# Side-chain changes in a minibinder for cytochrome b562

The target is cytochrome b562 from Marinomonas.

Target sequence: MKKGLLAGAILLSTLSSVSIAHGSCGDTDLHGYMQDIKSEMRQMSSAVKSGDHDAATEYVDQLIVSFQKSRNTHPHQFEIEGLEGEALAQQTEQYVQLIDSTIKTLQDLNVALVANDKKTIRQLVGEMGKHRKAGHSTFKGSC

Starting binder sequence: NPAIEELLRQLREVRRQLGGKNDDVDDVIILVQLAQAINEDAGDLDPEEAARITAELLRQFRGDLREFRAEARAQAAAAQ

Structure prediction before any mutation:
Amino acid sequence: MKKGLLAGAILLSTLSSVSIAHGSCGDTDLHGYMQDIKSEMRQMSSAVKSGDHDAATEYVDQLIVSFQKSRNTHPHQFEIEGLEGEALAQQTEQYVQLIDSTIKTLQDLNVALVANDKKTIRQLVGEMGKHRKAGHSTFKGSC
Amino acid sequence: NPAIEELLRQLREVRRQLGGKNDDVDDVIILVQLAQAINEDAGDLDPEEAARITAELLRQFRGDLREFRAEARAQAAAAQ
């Protein structure tokens, strides 16, 4: 199965709540970590474009730290849905599993960048896209 | 790669349709730009394998574009 269970993967989604979202979306620790992740992704992409894999791995290291920080909080969506008890524990576990999967992908990306393994780098970009999509579909309401 | 450039143009257009500030679309744009950078540096990779991987990435991100377009249509309908 992997129909919806791995749908717990995030975190390239940002907390961009454009609409009527109350200003508190910008105040959560997770929102701050998501903004850091977006900036670090842009810098990593620019470093790869320049052929500077040393700089790229430094930004990947920063991404890993930002996801590790995100691991210690939870999406505002849990509060919006009123999750308590077992449901909260289950969703927290899915969120943590998503972050851990993303960190593993980033660790593999570091190895591939150091090795200049272009095939693996491309495959890991696809994996990162799947993590983003899963996070967006499951935890978008972090705001 | 013309297919990647066209996808980027389409993603930017759907971002505009979604109000110009859509972080999920921005994240996909960043990933597509990363894929583009890696594709431009394909040097020693077998050309057929490089094309296959690039096609798979394009298929994936075009799926994301389709979902963003559906969201833009839904927002437009709700605003009426």

All structures and binding outcomes here are computed predictions, with no affinity measurements behind them.

## p.Glu49Tyr

The starting binder is the first working design, against which a candidate is compared. Its Glu49, in helix 3, rests against target Lys119 and forms a salt bridge with it. What does p.Glu49Tyr do?

Prediction: The change is expected to hurt and is not kept. Tyrosine still touches target Lys119 but cannot pair with its charge, and binder Ile53 loses contact with that lysine. The bulky ring may disturb local packing, so the lost salt bridge need not be the cause.

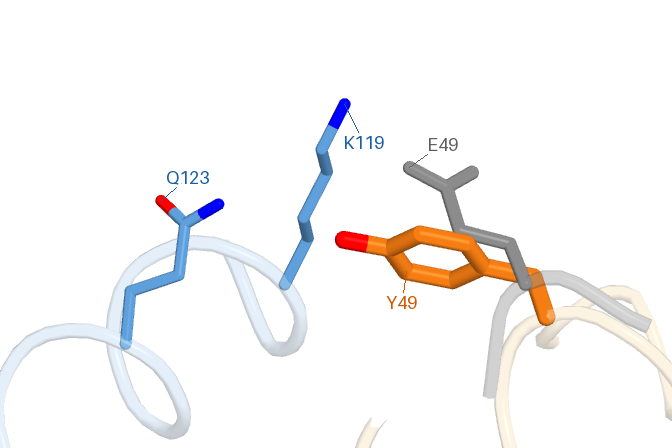
The p.Glu49Tyr site, with the old side chain in gray, the new one in orange, and target Lys119 and Gln123 in blue. The close-ups each come from a single predicted structure, whose polar contacts are dashed; a bond that most other predictions lack is treated as absent in the text.

## p.Asn39Gln

Binder Asn39, in helix 2, only grazes target Arg122. Does the longer amide of p.Asn39Gln matter?

Prediction: Modelled binding is about the same, and Asn39 stays. Glutamine also just brushes target Arg122, so its extra reach appears to add nothing.

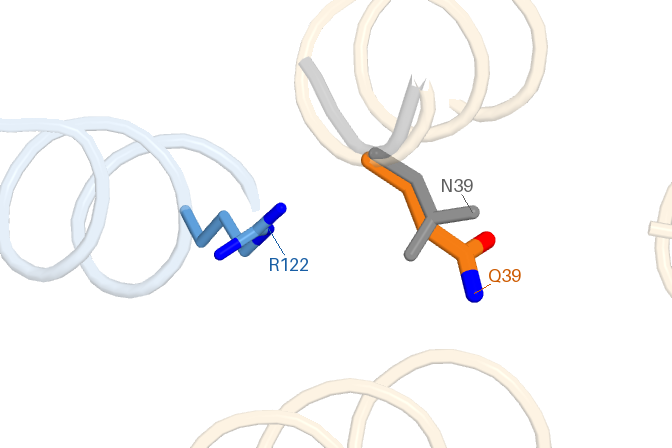
The p.Asn39Gln change beside target Arg122.

## p.Asp27Met

Binder Asp27, in helix 2, lies against target Arg132. How does p.Asp27Met fare?

Prediction: This candidate is predicted to bind far better and becomes the working design. Methionine keeps the contact with target Arg132 and also reaches target Lys38 and Met41, while binder Asp24 gains packing against that arginine. A flexible, nonpolar side chain probably suits this surface of methionine and lysine and arginine carbon stems better than a short carboxylate, which is costly to bury.

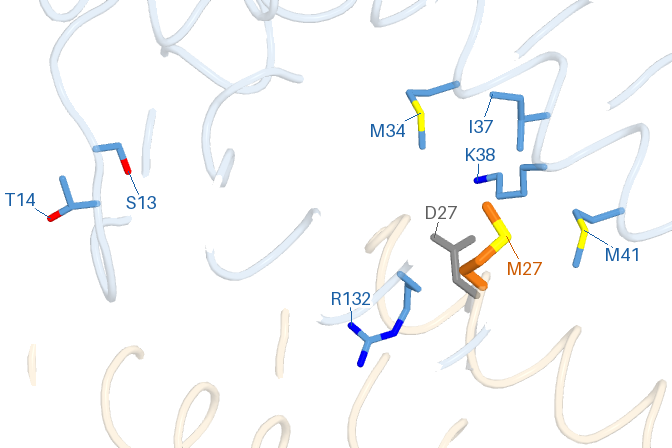
The p.Asp27Met change among target Ser13, Thr14, Met34, Ile37, Lys38, Met41 and Arg132.

## p.Gln60Thr

In helix 3, binder Gln60 touches target Gly126 and hydrogen-bonds to its backbone. What follows from p.Gln60Thr?

Prediction: The result is a predicted loss, so Gln60 remains. Threonine has no lasting contact with the target, probably because it is too short. Binder Ala37 and Leu57 also lose target Val48 and Val125, respectively. New contacts from binder Ile38 to target Lys118 and from binder Asn39 to target Arg122 apparently do not compensate.

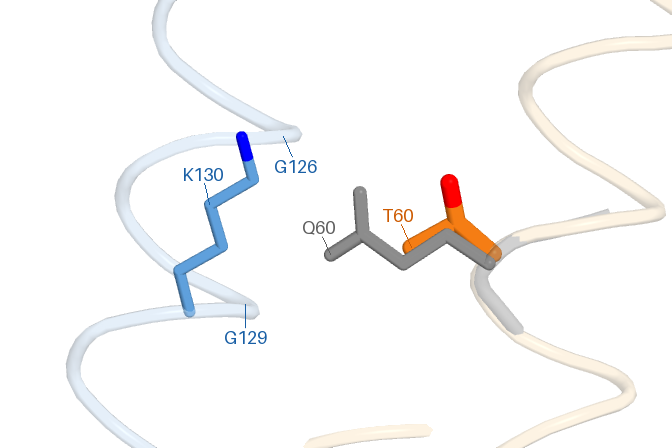
The p.Gln60Thr change with target Gly126, Gly129 and Lys130.

## p.Asp41Gln

Asp41, in a binder loop, sits against target Lys118 and makes a salt bridge to it. What is the effect of p.Asp41Gln?

Prediction: The candidate is more likely to bind, by the model, and Gln41 joins Met27 in the working design. Glutamine gives up the salt bridge but still touches target Lys118, and it hydrogen-bonds to target His53 and the backbone of target Val48. The longer, neutral amide seems to reach partners that aspartate cannot.

Neighbouring adjustments may contribute. Binder Ile38 gains packing with target Val48 and Lys118, and its backbone hydrogen bond to target Arg122 gives way to a hydrogen bond from binder Asn39. Binder Gln60 loses its packing against target Gly126.

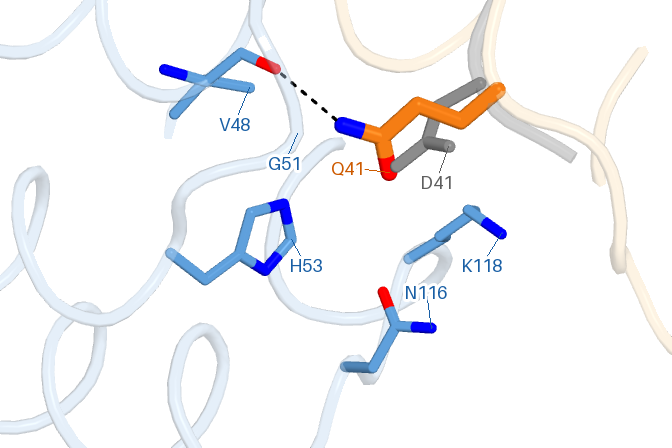
The p.Asp41Gln change near target Val48, Gly51, His53, Asn116 and Lys118.

## p.Ala42Tyr

The backbone of binder Ala42, in the same loop, hydrogen-bonds to target Lys118. How does p.Ala42Tyr compare?

Prediction: Expected binding is essentially unchanged, and alanine is retained. The backbone bond survives, although binder Asp64 loses its salt bridge to target Lys133. The ring finds no partner of its own, which may explain why it matters so little.

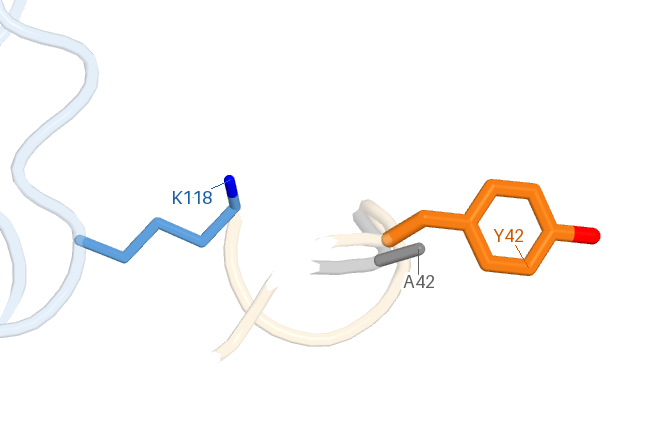
The p.Ala42Tyr change next to target Lys118.

## p.Ile38Val

Binder Ile38, in helix 2, nestles among target Val48, Lys118, Ile121 and Arg122. What happens when p.Ile38Val removes one carbon?

Prediction: A large predicted loss follows, and isoleucine stays. The model cannot place this candidate reliably, so its contacts are unknown. Isoleucine plausibly fills a hydrophobic hollow that valine leaves partly empty.

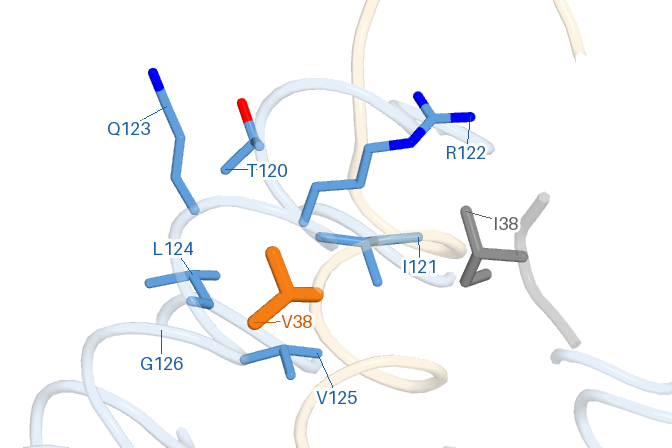
The p.Ile38Val candidate overlaid on the working design's pose, with target Thr120, Ile121, Arg122, Gln123, Leu124, Val125 and Gly126.

## p.Phe61Leu

Binder Phe61, in helix 3, leans on target Val125. What comes of the hydrophobic exchange p.Phe61Leu?

Prediction: By the model, this candidate is far less likely to bind, and it is set aside. No dependable bound arrangement emerges. The ring may be needed to reach target Val125 or to brace the binder's own helices.

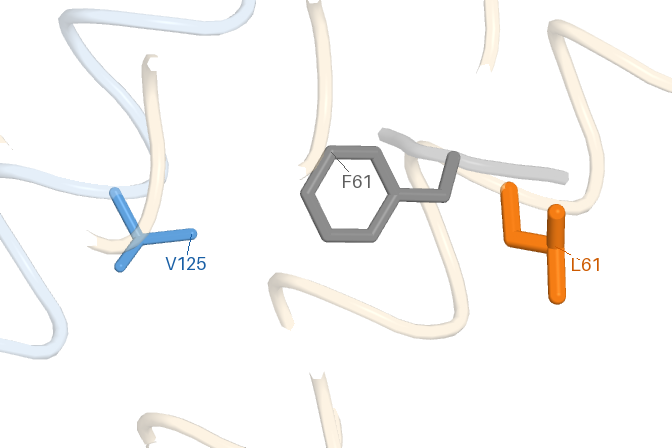
The p.Phe61Leu candidate superimposed on the working design's pose, beside target Val125.

## p.Glu49Gln

Binder Glu49 still has both packing and a salt bridge with target Lys119. What does removing its charge through p.Glu49Gln do?

Prediction: Computed binding holds about level, and the working design keeps Glu49. Glutamine preserves the packing without the salt bridge. This suggests that the charge is dispensable and that tyrosine's earlier cost comes from its size or shape.

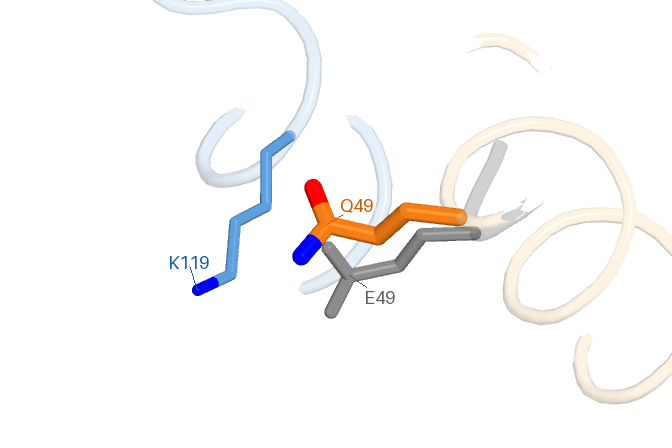
The p.Glu49Gln change alongside target Lys119.

## p.Gln60Tyr

In the working design, Gln60 hydrogen-bonds to the backbone of target Gly126. How does p.Gln60Tyr affect binding?

Prediction: The candidate is predicted to bind far worse and is dropped. Tyrosine instead meets target Gly129 and hydrogen-bonds to the backbone of target Lys130. Farther away, binder Ile38, Ala42 and Asp44 lose their respective contacts with target Val48, Lys118 and Arg122. Since threonine also fares poorly, glutamine's particular fit to the target backbone seems to matter.

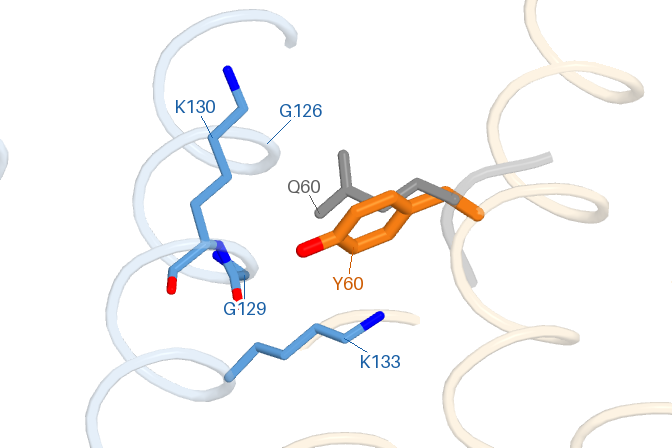
The p.Gln60Tyr change with target Gly126, Gly129, Lys130 and Lys133.

## p.Asp44Lys

Binder loop residue Asp44 forms a salt bridge with target Arg122. What results from the charge reversal p.Asp44Lys?

Prediction: It is expected to hurt greatly, so Asp44 is kept. Lysine finds no stable partner on the target. Binder Leu57 loses target Val125, though binder Gln60 regains packing with target Gly126. The likely cost is replacing an attraction with a like charge near a positive patch.

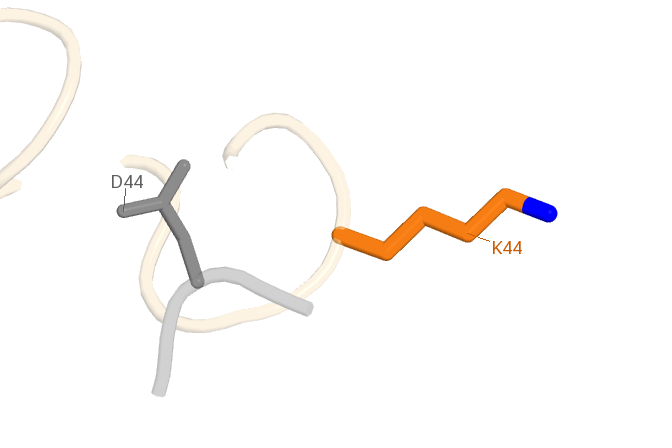
The p.Asp44Lys site, with the old binder overlaid on the new pose and no target residue near enough to draw.

## p.Ala50Leu

Binder Ala50, in helix 3, makes only glancing contact with target Arg122. What does the larger side chain of p.Ala50Leu bring?

Prediction: It brings a large predicted loss and is not adopted. Leucine makes no consistent target contact, and binder Ala42, Asp44 and Leu57 lose their respective links to target Lys118, Arg122 and Val125. Binder Gln60 gains packing with target Gly126. The added bulk may push the nearby loop out of position.

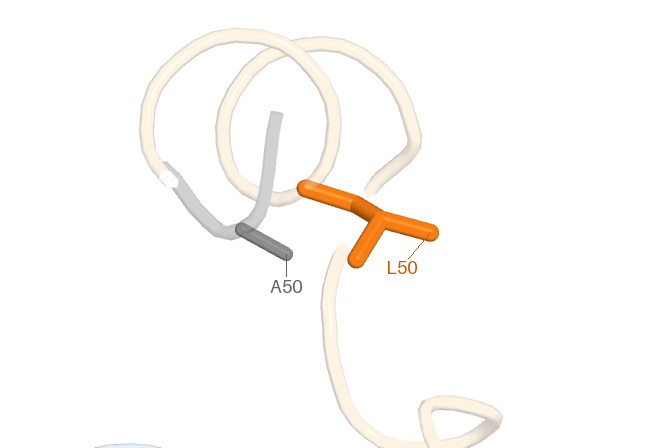
The p.Ala50Leu site, with the old binder superimposed on the new pose and no target residue within drawing range.

## p.Glu67Asp

Binder Glu67, in helix 3, pairs with target Lys133 in a salt bridge. How does p.Glu67Asp, with the same charge on a shorter side chain, fare?

Prediction: The model makes this candidate much less likely to bind, and Glu67 stays. Its placement on the target is uncertain, so no contacts explain the result. Aspartate's weaker tendency to form helices is one possible cause.

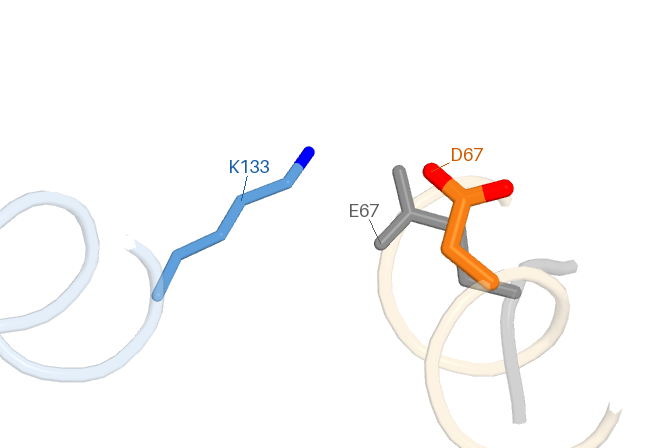
The p.Glu67Asp candidate laid over the working design's pose, with target Lys133.

## p.Asp24Glu

Binder Asp24, in helix 2, lies against target Arg132 and His136, with a salt bridge to the first and a hydrogen bond to the second. Does p.Asp24Glu alter binding?

Prediction: Little difference is predicted, and Asp24 remains. Glutamate keeps the packing and salt bridge but loses the hydrogen bond. Binder Gln60 gains packing with target Gly126 and Lys130, while binder Gln41 loses it with target Lys118. These shifts may roughly cancel.

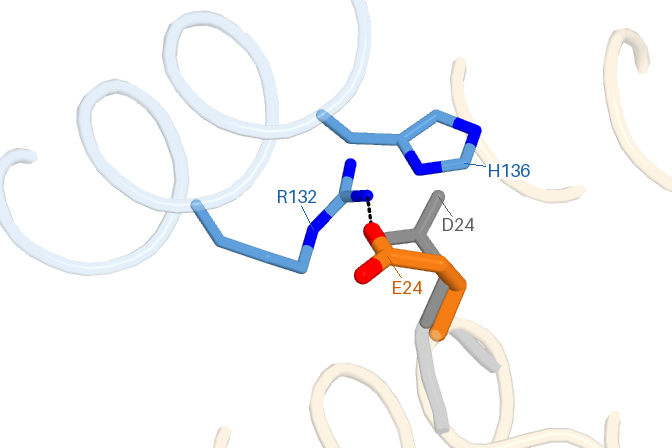
The p.Asp24Glu change beside target Arg132 and His136.

## p.Glu67Tyr

Binder Glu67 still holds its salt bridge to target Lys133. What happens with p.Glu67Tyr?

Prediction: The candidate is expected to bind about as well as the working design and is not carried forward. Tyrosine settles against target His136, binder Asp64 loses its bridge to target Lys133, and binder Gln60 gains packing with target Gly126. New packing may offset the lost charge pairs, so a negative charge here appears neither necessary nor, given aspartate, sufficient.

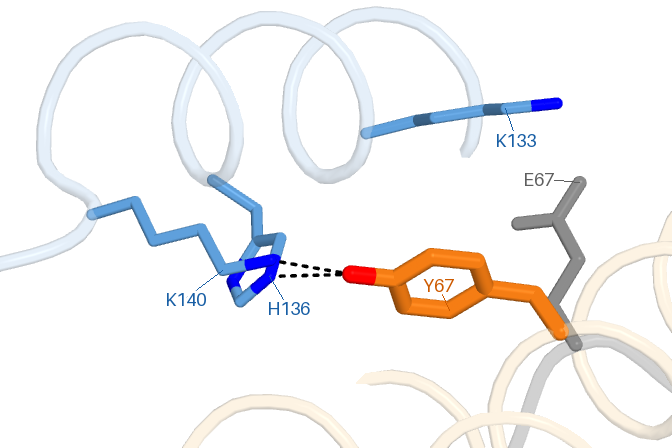
The p.Glu67Tyr change near target Lys133, His136 and Lys140.

## p.Asp64Trp

Binder Asp64, in helix 3, forms salt bridges with target Arg132 and Lys133. What is the outcome of p.Asp64Trp?

Prediction: Binding is predicted to be far worse, and the change is discarded. The model settles on no trustworthy complex. Tryptophan removes the negative charge and adds considerable bulk, and either could be responsible.

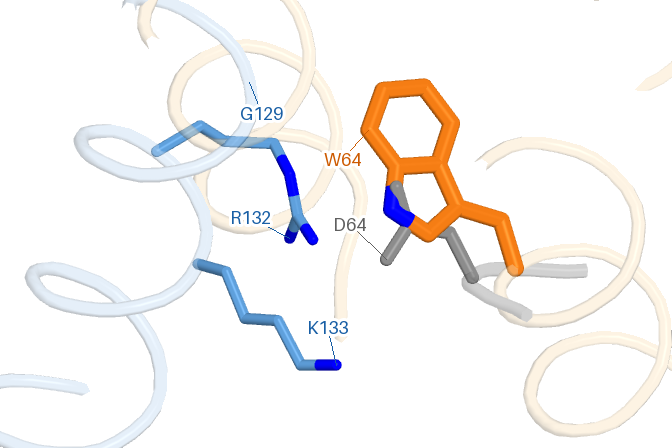
The p.Asp64Trp candidate overlaid on the working design's pose, with target Gly129, Arg132 and Lys133.

## p.Leu31Val

Binder Leu31, in helix 2, fits against target Met41, Val125 and Met128. How does p.Leu31Val compare?

Prediction: The predicted loss is large, so leucine is retained. Valine only skims target Met41 and Val125, and the binder shifts. Binder Asp24, Leu34 and Ile38 lose packing with target Arg132, Met44 and Val48, respectively, while binder Leu45 meets target Arg122 and binder Glu71 pairs with target Lys140. Valine is probably too short to anchor the helix in this nonpolar patch.

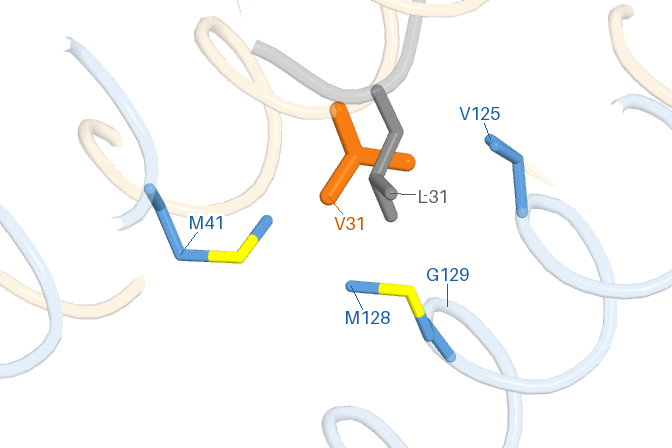
The p.Leu31Val change among target Met41, Val125, Met128 and Gly129.

## p.Asp64Phe

Binder Asp64 remains paired with the positive charges of target Arg132 and Lys133. What does p.Asp64Phe do?

Prediction: The change is expected to hurt severely, and Asp64 stays. As with tryptophan, the binder cannot be positioned with confidence. Both results suggest that a small acid suits this site better than an aromatic ring, though they do not separate charge from size.

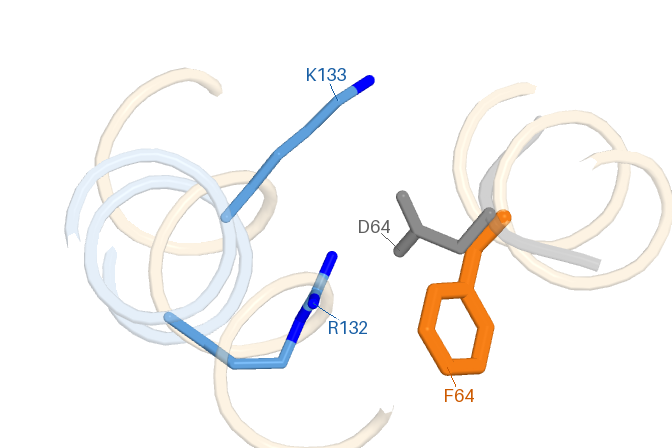
The p.Asp64Phe candidate laid over the working design's pose, with target Arg132 and Lys133.

## The best design and what the target wants

The best design overall carries p.Asp27Met and p.Asp41Gln, and it is predicted to bind far better than the start, with a confidently modelled interface.

Final binder sequence: NPAIEELLRQLREVRRQLGGKNDDVDMVIILVQLAQAINEQAGDLDPEEAARITAELLRQFRGDLREFRAEARAQAAAAQ

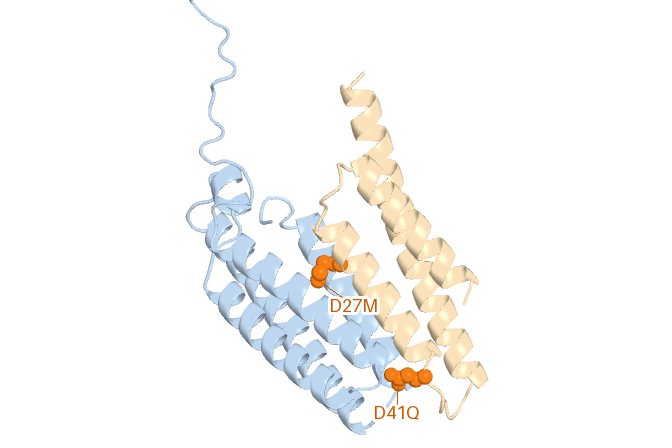
The whole final complex, with the target in pale blue, the binder in pale orange, and the side chains from p.Asp27Met and p.Asp41Gln as orange spheres.

The predictions favor a well-filled hydrophobic centre. Binder Met27, Ile30, Leu31, Leu34 and Ile38 in helix 2, with Leu57 and Phe61 in helix 3, cover the target surface around Met41, Met44, Val48, Ile121, Val125 and Met128. Methionine is strongly preferred to aspartate at binder position 27, and smaller side chains at 31, 38 and 61 bring large predicted losses.

Around that centre, they favor acids facing the target's positive charges, especially binder Asp44 opposite target Arg122 and binder Asp64 opposite target Arg132 and Lys133. Glutamine suits binder positions 41 and 60, where it reaches the target backbone. Some salt bridges appear dispensable: glutamine at binder position 49 and tyrosine at 67 leave predicted binding about level. So do glutamate at 24, glutamine at 39 and tyrosine at 42.

On the binder, the predictions argue against trimming the hydrophobic centre, reversing the charge at 44, placing aromatic rings at 49, 60 or 64, enlarging Ala50 to leucine, or shortening Gln60 or Glu67.